# Reshaping a nanobody against an HPr phosphocarrier protein

The target, an HPr family phosphocarrier protein from Bacillota: MTKKMQLARIEDVKAFVRFAMTRDYDMELSSGRYVVDAKSIMGIFSLDLTRPMVLTAHCDADAELDAAVAPYLYTEE

The starting nanobody: EVQLQESGGGLVQAGGSLRLSCAASGRTSSILAVGWFRQAPGKEREFVAEILWSSGSTYYADSVKGRFTISRDNAKNTVYLQMNSLKPEDTAVYYCAAVTRSDGLWDYWGQGTQVTVSS

Predicted complex (target, then binder):
């Protein structure tokens, strides 16, 4: 499962990581050539937060994930 | 432990420019990000801008986008806020703050510097 999103602010990163830490499954965030563990705030701080990123969640369906990602979903124009 | 000191505040006419500085000292290698906040009399402190130390990623409040620019000089352990096209509503005490831990937010704060924009 993948979602295109942006964690533009430090507060957004911390909030999303707090959610991610509650999940049993692996999640990654990718930006260009870089892939980091979505549960690692230090890893995410190494990314360029001015750009959108792709969340890869290794799960089938998770309504709580959908709700947690919704504020950060990125739509191209 | 990190100590932060703001400077560069003052009185400026609307439309003018100022550059604020935030000099960091102490355990500066622990700094993950620096941000600027402001507080006008009778109002809650509001976020202005932030910059990540390593990547240089920036983020701005909507009210200052296009007018303010945050930057860093890692060699001097200093973060700057370039404020252009100033408006009377930008009048406030400006604070810099630092994030030094992955599990905290703004852990360290400066004393503040006054910016007054006259019409």
């Amino acid at each position: 499962m993948t979602k295109k999103m942006q964690l533009a602010r430090i507060e957004d990163v911390k909030a999303f990581v707090r959610f991610a830490m509650t999940r049993d499954y692996d999640m990654e965030l990718s930006s260009g050539r870089y892939v980091v563990d979505a549960k690692s705030i230090m890893g995410i701080f190494s990314l360029d937060l001015t750009r959108p990123m792709v969340l890869t969640a290794h799960c089938d369906a998770d309504a709580e994930l959908d709700a947690a990602v919704a504020p950060y979903l990125y739509t191209e124009e | 432990e990190v100590q932060l000191q703001e400077s560069g505040g003052g009185l400026v006419q609307a439309g003018g420019s100022l550059r604020l500085s935030c000099a960091a000292s102490g355990r500066t290698s622990s700094i993950l990000a620096v941000g600027w906040f402001r507080q006008a009399p009778g109002k809650e402190r509001e976020f202005v801008a932030e910059i990540l130390w390593s990547s240089g990623s920036t983020y701005y409040a909507d009210s200052v986008k296009g007018r303010f620019t945050i930057s860093r000089d890692n060699a001097k352990n200093t973060v700057y806020l370039q404020m252009n096209s100033l408006k009377p509503e930008d009048t406030a005490v400006y604070y810099c703050a630092a994030v030094t831990r992955s599990d905290g937010l703004w852990d360290y704060w400066g004393q503040g510097t006054q910016v007054t924009v006259s019409s």

The target site combines helical residues, including hydrophobic I10, M42 and F45 and charged E11 and K14, with loops carrying A8, R9 and L47 to T50. The nanobody initially meets it through L32 and A33 in CDR1; E50, L52, S57 and Y59 in CDR2; and V99, G104, L105 and W106 in CDR3. Numbering is sequential along each chain, not by an antibody scheme.

However plausible they look, all structures and binding effects here are computed, not measured. Each step makes swaps in the incumbent, the best nanobody so far.

## Step 1: L52F/S57W/G104V

What do larger side chains in CDR2 and CDR3 do?

Result: Predicted binding is reduced. In the incumbent, L52 rests against target I10, F45 and L49, S57 hydrogen-bonds to target D48 and L49, and G104's backbone bonds to target K14. The variant has no reliable pose, so crowding is only a guess.

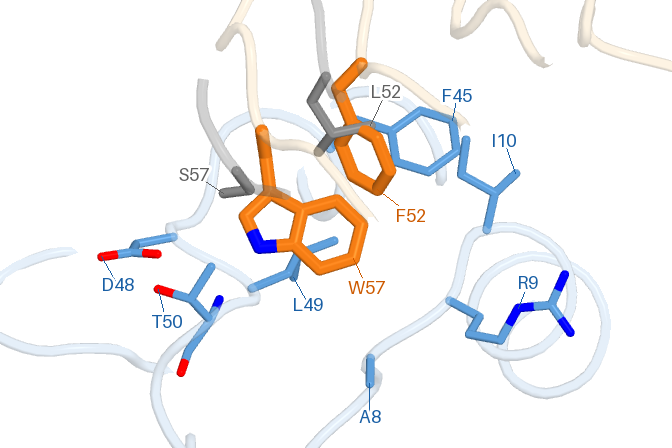
S57W and L52F near target I10, F45 and L49, with old side chains gray, new ones orange and target residues blue. Dashes in these pictures mark polar contacts in a single prediction; a bond that most other predictions lack is treated as absent in the text.

## Step 2: S54M

Does a longer side chain at this CDR2 position matter?

Result: Predicted binding is essentially unchanged. Serine grazes target F45, methionine finds no lasting partner, and binder L105 loses touch with target E11. The incumbent stays.

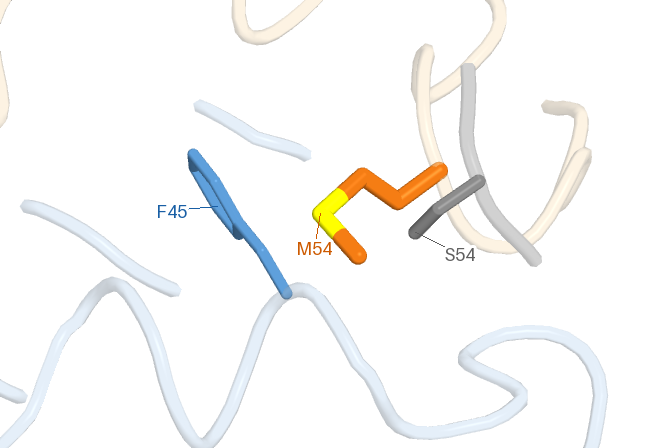
S54M beside target F45.

## Step 3: R101V

What if a CDR3 arginine becomes valine?

Result: The modelled interaction stays about the same. Arginine has no stable contact, whereas valine reaches target M42, and binder S55 gains a hydrogen bond to target L47's backbone. These additions bring no clear benefit, and the swap is dropped.

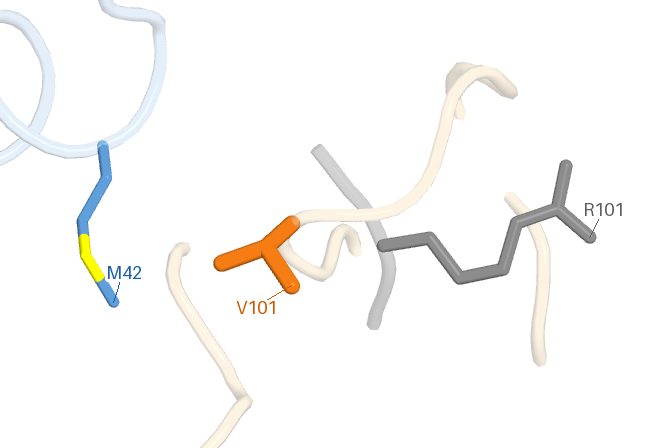
R101V beside target M42.

## Step 4: L105E

How does an acid compare with leucine in CDR3?

Result: This swap is predicted to strengthen binding greatly. Leucine lies against target E11 and K14; glutamate forms a salt bridge with K14. Pairing the charges apparently outweighs the loss of binder G104's backbone bond to that lysine. This becomes the incumbent.

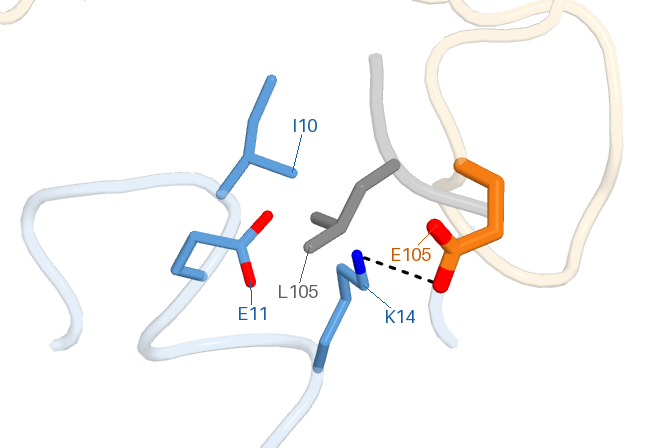
L105E with target I10, E11 and K14.

## Step 5: S54M/S55R

What happens when neighbouring CDR2 serines both grow?

Result: Predicted binding is improved, and both swaps carry forward. Position 55 trades its hydrogen bond to target L47's backbone for packing along Y34, S46, L47 and D48. M54 settles against target S46, which serine only brushed. Binder E50 gains target R9, while binder L32 loses target F45. Arginine's reach may explain the gain, but it is never tested alone.

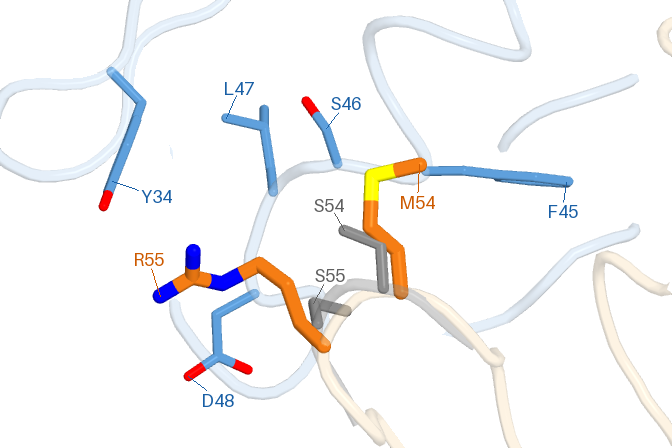
S55R and S54M with target Y34, F45, S46, L47 and D48.

## Step 6: L52D/R55Y/V99W

How do an acid and two aromatic rings fare?

Result: The variant is predicted to bind far worse and has no dependable pose. Aspartate replaces the leucine facing hydrophobic target I10, F45 and L49, where burying charge is probably costly. R55's broad contact and V99's faint touch on target I10 are also at stake, so blame is uncertain.

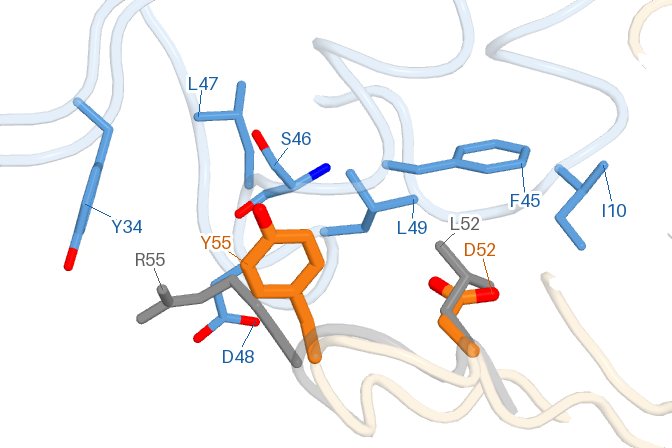
R55Y and L52D, laid onto the earlier design's pose, near target I10, Y34, F45 and L49.

## Step 7: R55L/S57W/V99I

Can hydrophobic side chains stand in for polar ones in CDR2?

Result: The modelled interaction gets much weaker. L55 only skims target S46 and L47. W57 exchanges serine's hold on target L49 for a bond to L47's backbone and packing on D48 and T50. I99 meets target I10 more fully, but that seemingly cannot offset the rearranged CDR2 contacts.

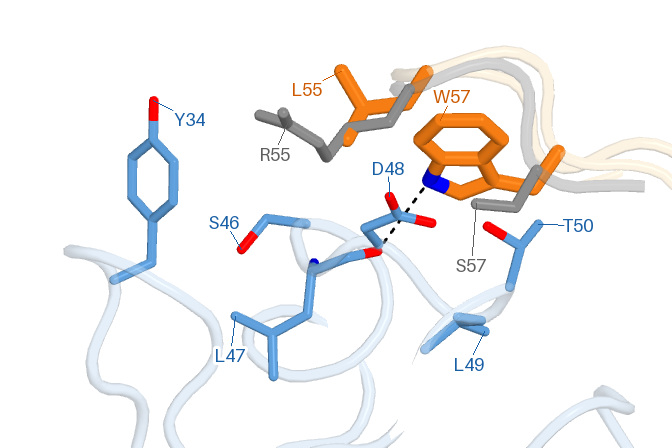
S57W and R55L with target Y34 and S46 to T50.

## Step 8: R55Y/D103Y/G104S

What about tyrosines in both loops, plus a serine?

Result: Predicted binding is sharply reduced. The swaps replace well-packed R55 along with D103 and G104, which lightly touch target K14 and I41. No trustworthy pose emerges to show which change matters.

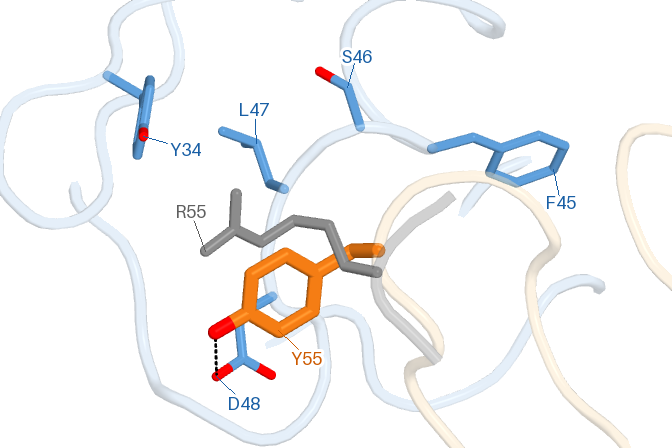
R55Y with target Y34 and F45 to D48.

## Step 9: L52Q/T58V/G104Y

What follows when position 52 turns polar and 104 aromatic?

Result: Together these swaps are predicted to weaken binding greatly. Q52 bonds to target A8's backbone but abandons I10, F45 and L49. V58, like threonine, hardly reaches target T50. Y104 adds a backbone bond to target K14 and packs against K14, I41 and M42, while binder R55 loses target Y34. Uncovering the hydrophobic patch at 52 is a plausible cost.

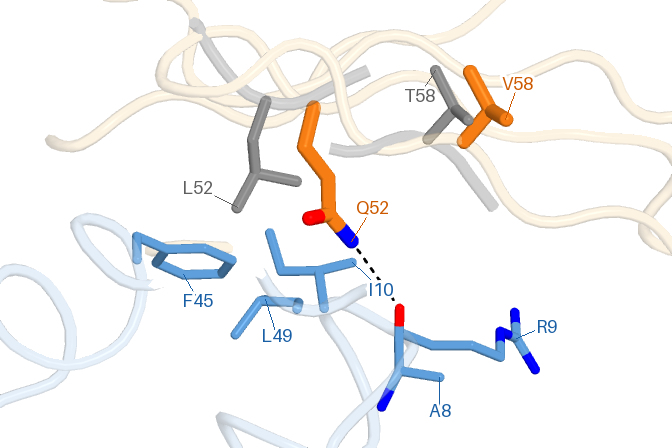
L52Q and T58V near target A8, I10, F45 and L49.

## Step 10: L52V/Y59D/S102V

How do two valines and an acid facing target R9 perform?

Result: This design is predicted to bind much worse. V52 keeps target I10 and F45 but loses L49. D59 retains tyrosine's contacts with target A8 and R9 and adds a salt bridge to R9. V102, like serine, touches target M42. The contacts do not explain so large a drop.

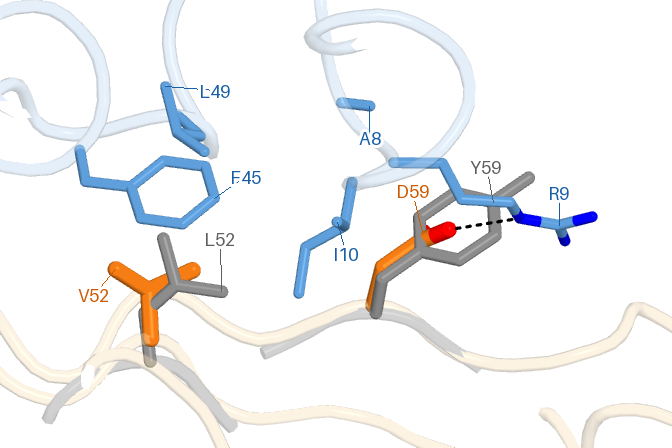
L52V and Y59D with target A8, R9, I10, F45 and L49.

## Step 11: D103M/G104V

What does a more hydrophobic CDR3 tip do?

Result: The modelled interaction becomes far weaker. M103 loses aspartate's slight contacts, and binder S102 leaves target M42. V104 bonds through its backbone to target K14 and packs on K14 and F45. Losing an acid near that lysine may hurt, but the swaps are not separated.

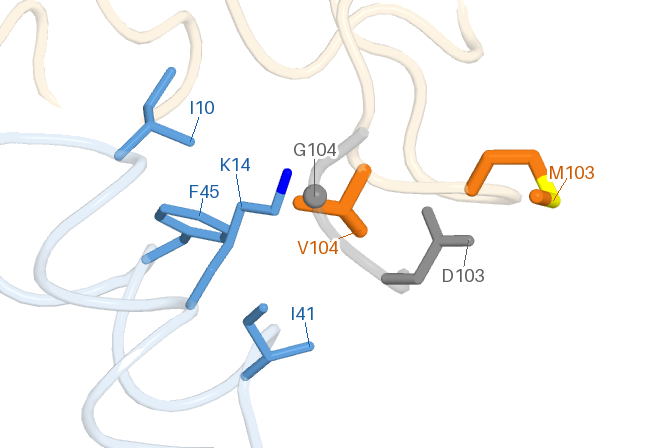
G104V and D103M with target I10, K14, I41 and F45.

## Step 12: L52I/S102T/G104R

How do two conservative swaps combine with a new positive charge?

Result: Predicted binding is reduced. I52 preserves leucine's partners, and T102 adds target I41 to M42. R104 gains a backbone bond to target K14 without packing, and binder E105 sits close to like-charged target E11. Repulsion there, or between R104 and the lysine, may contribute.

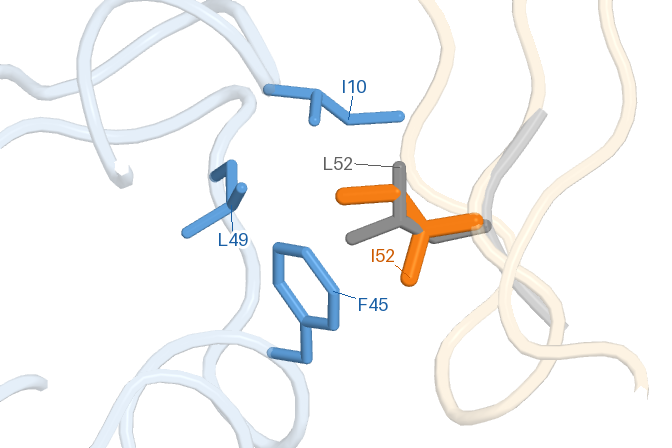
L52I with target I10, F45 and L49.

## Step 13: L52Y/R55S

What if 52 becomes aromatic and 55 returns to serine?

Result: The pair is predicted to weaken binding severely, and no credible pose is found. Tyrosine may be too bulky between target I10, F45 and L49, while serine lacks arginine's reach toward target Y34.

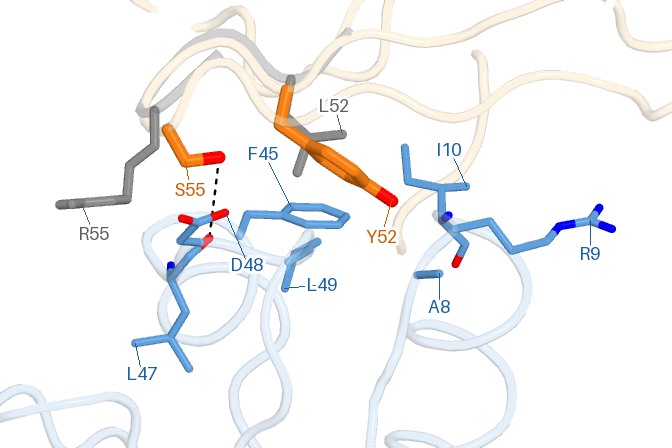
L52Y and R55S near target I10, F45, L47 and L49.

## Step 14: L32M/Y59W/S102I

What comes of altering all three loops together?

Result: Predicted binding is greatly reduced. In the incumbent, L32 and S102 flank target M42, and Y59 covers target A8 and R9. With the variant's placement uncertain, contacts offer no explanation.

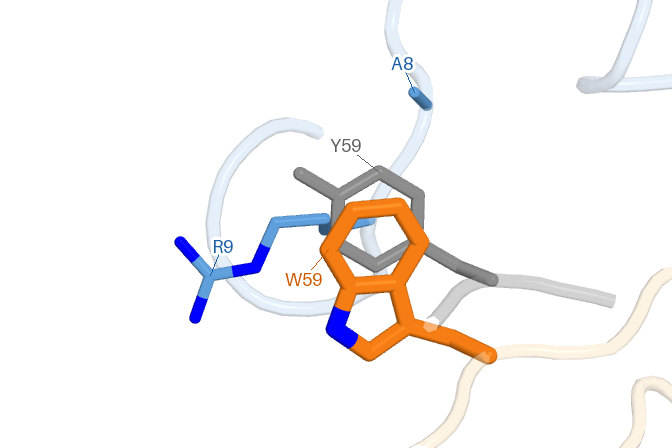
Y59W beside target A8 and R9.

## Step 15: R55S/S102E/E105L

Can the acid move from 105 to 102, with serine back at 55?

Result: The modelled interaction gets much weaker. L105 again rests on target E11 and K14, and the salt bridge disappears. E102 leaves target M42 and merely brushes K14. S55 touches target S46 and bonds to L47's backbone but misses Y34. Consistent with step 4, the acid's placement seems to matter.

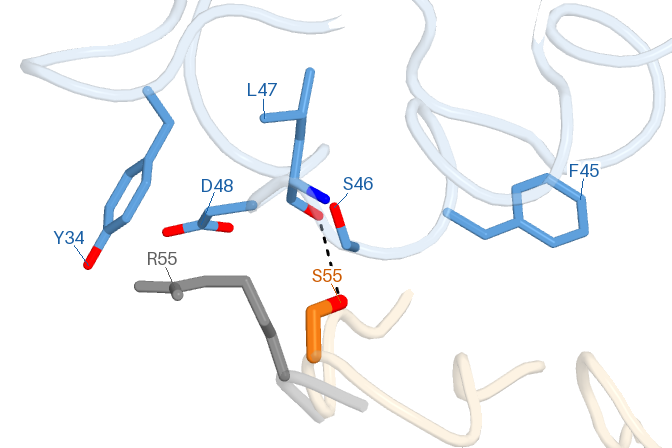
R55S with target Y34 and F45 to D48.

## Step 16: L32V/L52V/G104Y

What happens when two leucines shrink and glycine becomes tyrosine?

Result: The variant is predicted to bind better and becomes the incumbent. V32 touches target F45 as well as M42, while V52 keeps I10 and F45 but releases L49. Y104 turns glycine's faint contacts into packing across target K14, I41, M42 and F45, with a backbone bond to K14. The smaller valines may let the ring settle. Both L52V and G104Y appear in earlier unsuccessful combinations, so neither earns the credit alone.

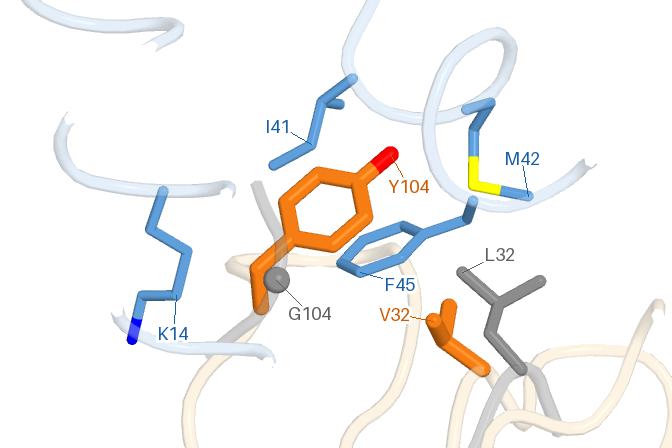
G104Y and L32V with target K14, I41, M42 and F45.

## What this target wants

The best design carries L32V/L52V/S54M/S55R/G104Y/L105E and is predicted to bind far better than the start, with a confidently modelled interface.

Its sequence: EVQLQESGGGLVQAGGSLRLSCAASGRTSSIVAVGWFRQAPGKEREFVAEIVWMRGSTYYADSVKGRFTISRDNAKNTVYLQMNSLKPEDTAVYYCAAVTRSDYEWDYWGQGTQVTVSS

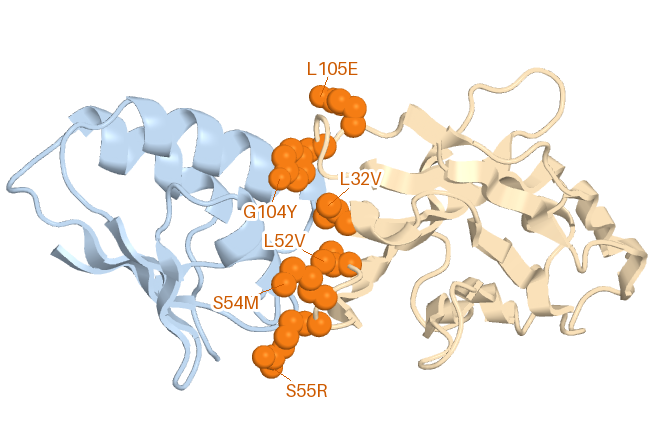
The final complex, target pale blue and binder pale orange, with side chains that differ from the start as orange spheres.

The predictions most clearly favor glutamate at binder position 105, paired with target K14 despite nearby E11. They also favor covering target I10, I41, M42 and F45 with compact aliphatic residues at 32 and 52, combined with tyrosine at 104. Long side chains, M54 and R55, suit the surface around target S46, with arginine extending to Y34.

Among the retained binder residues, E50 and S57 hydrogen-bond to the backbones of target I10 and L49, A33 and W106 pack against I10, and Y59 covers A8 and R9.

The predictions disfavor designs with polar, charged or aromatic residues at 52, tryptophan at 57, or replacements for R55, Y59 or D103. Those warnings come from combined swaps, so each is provisional.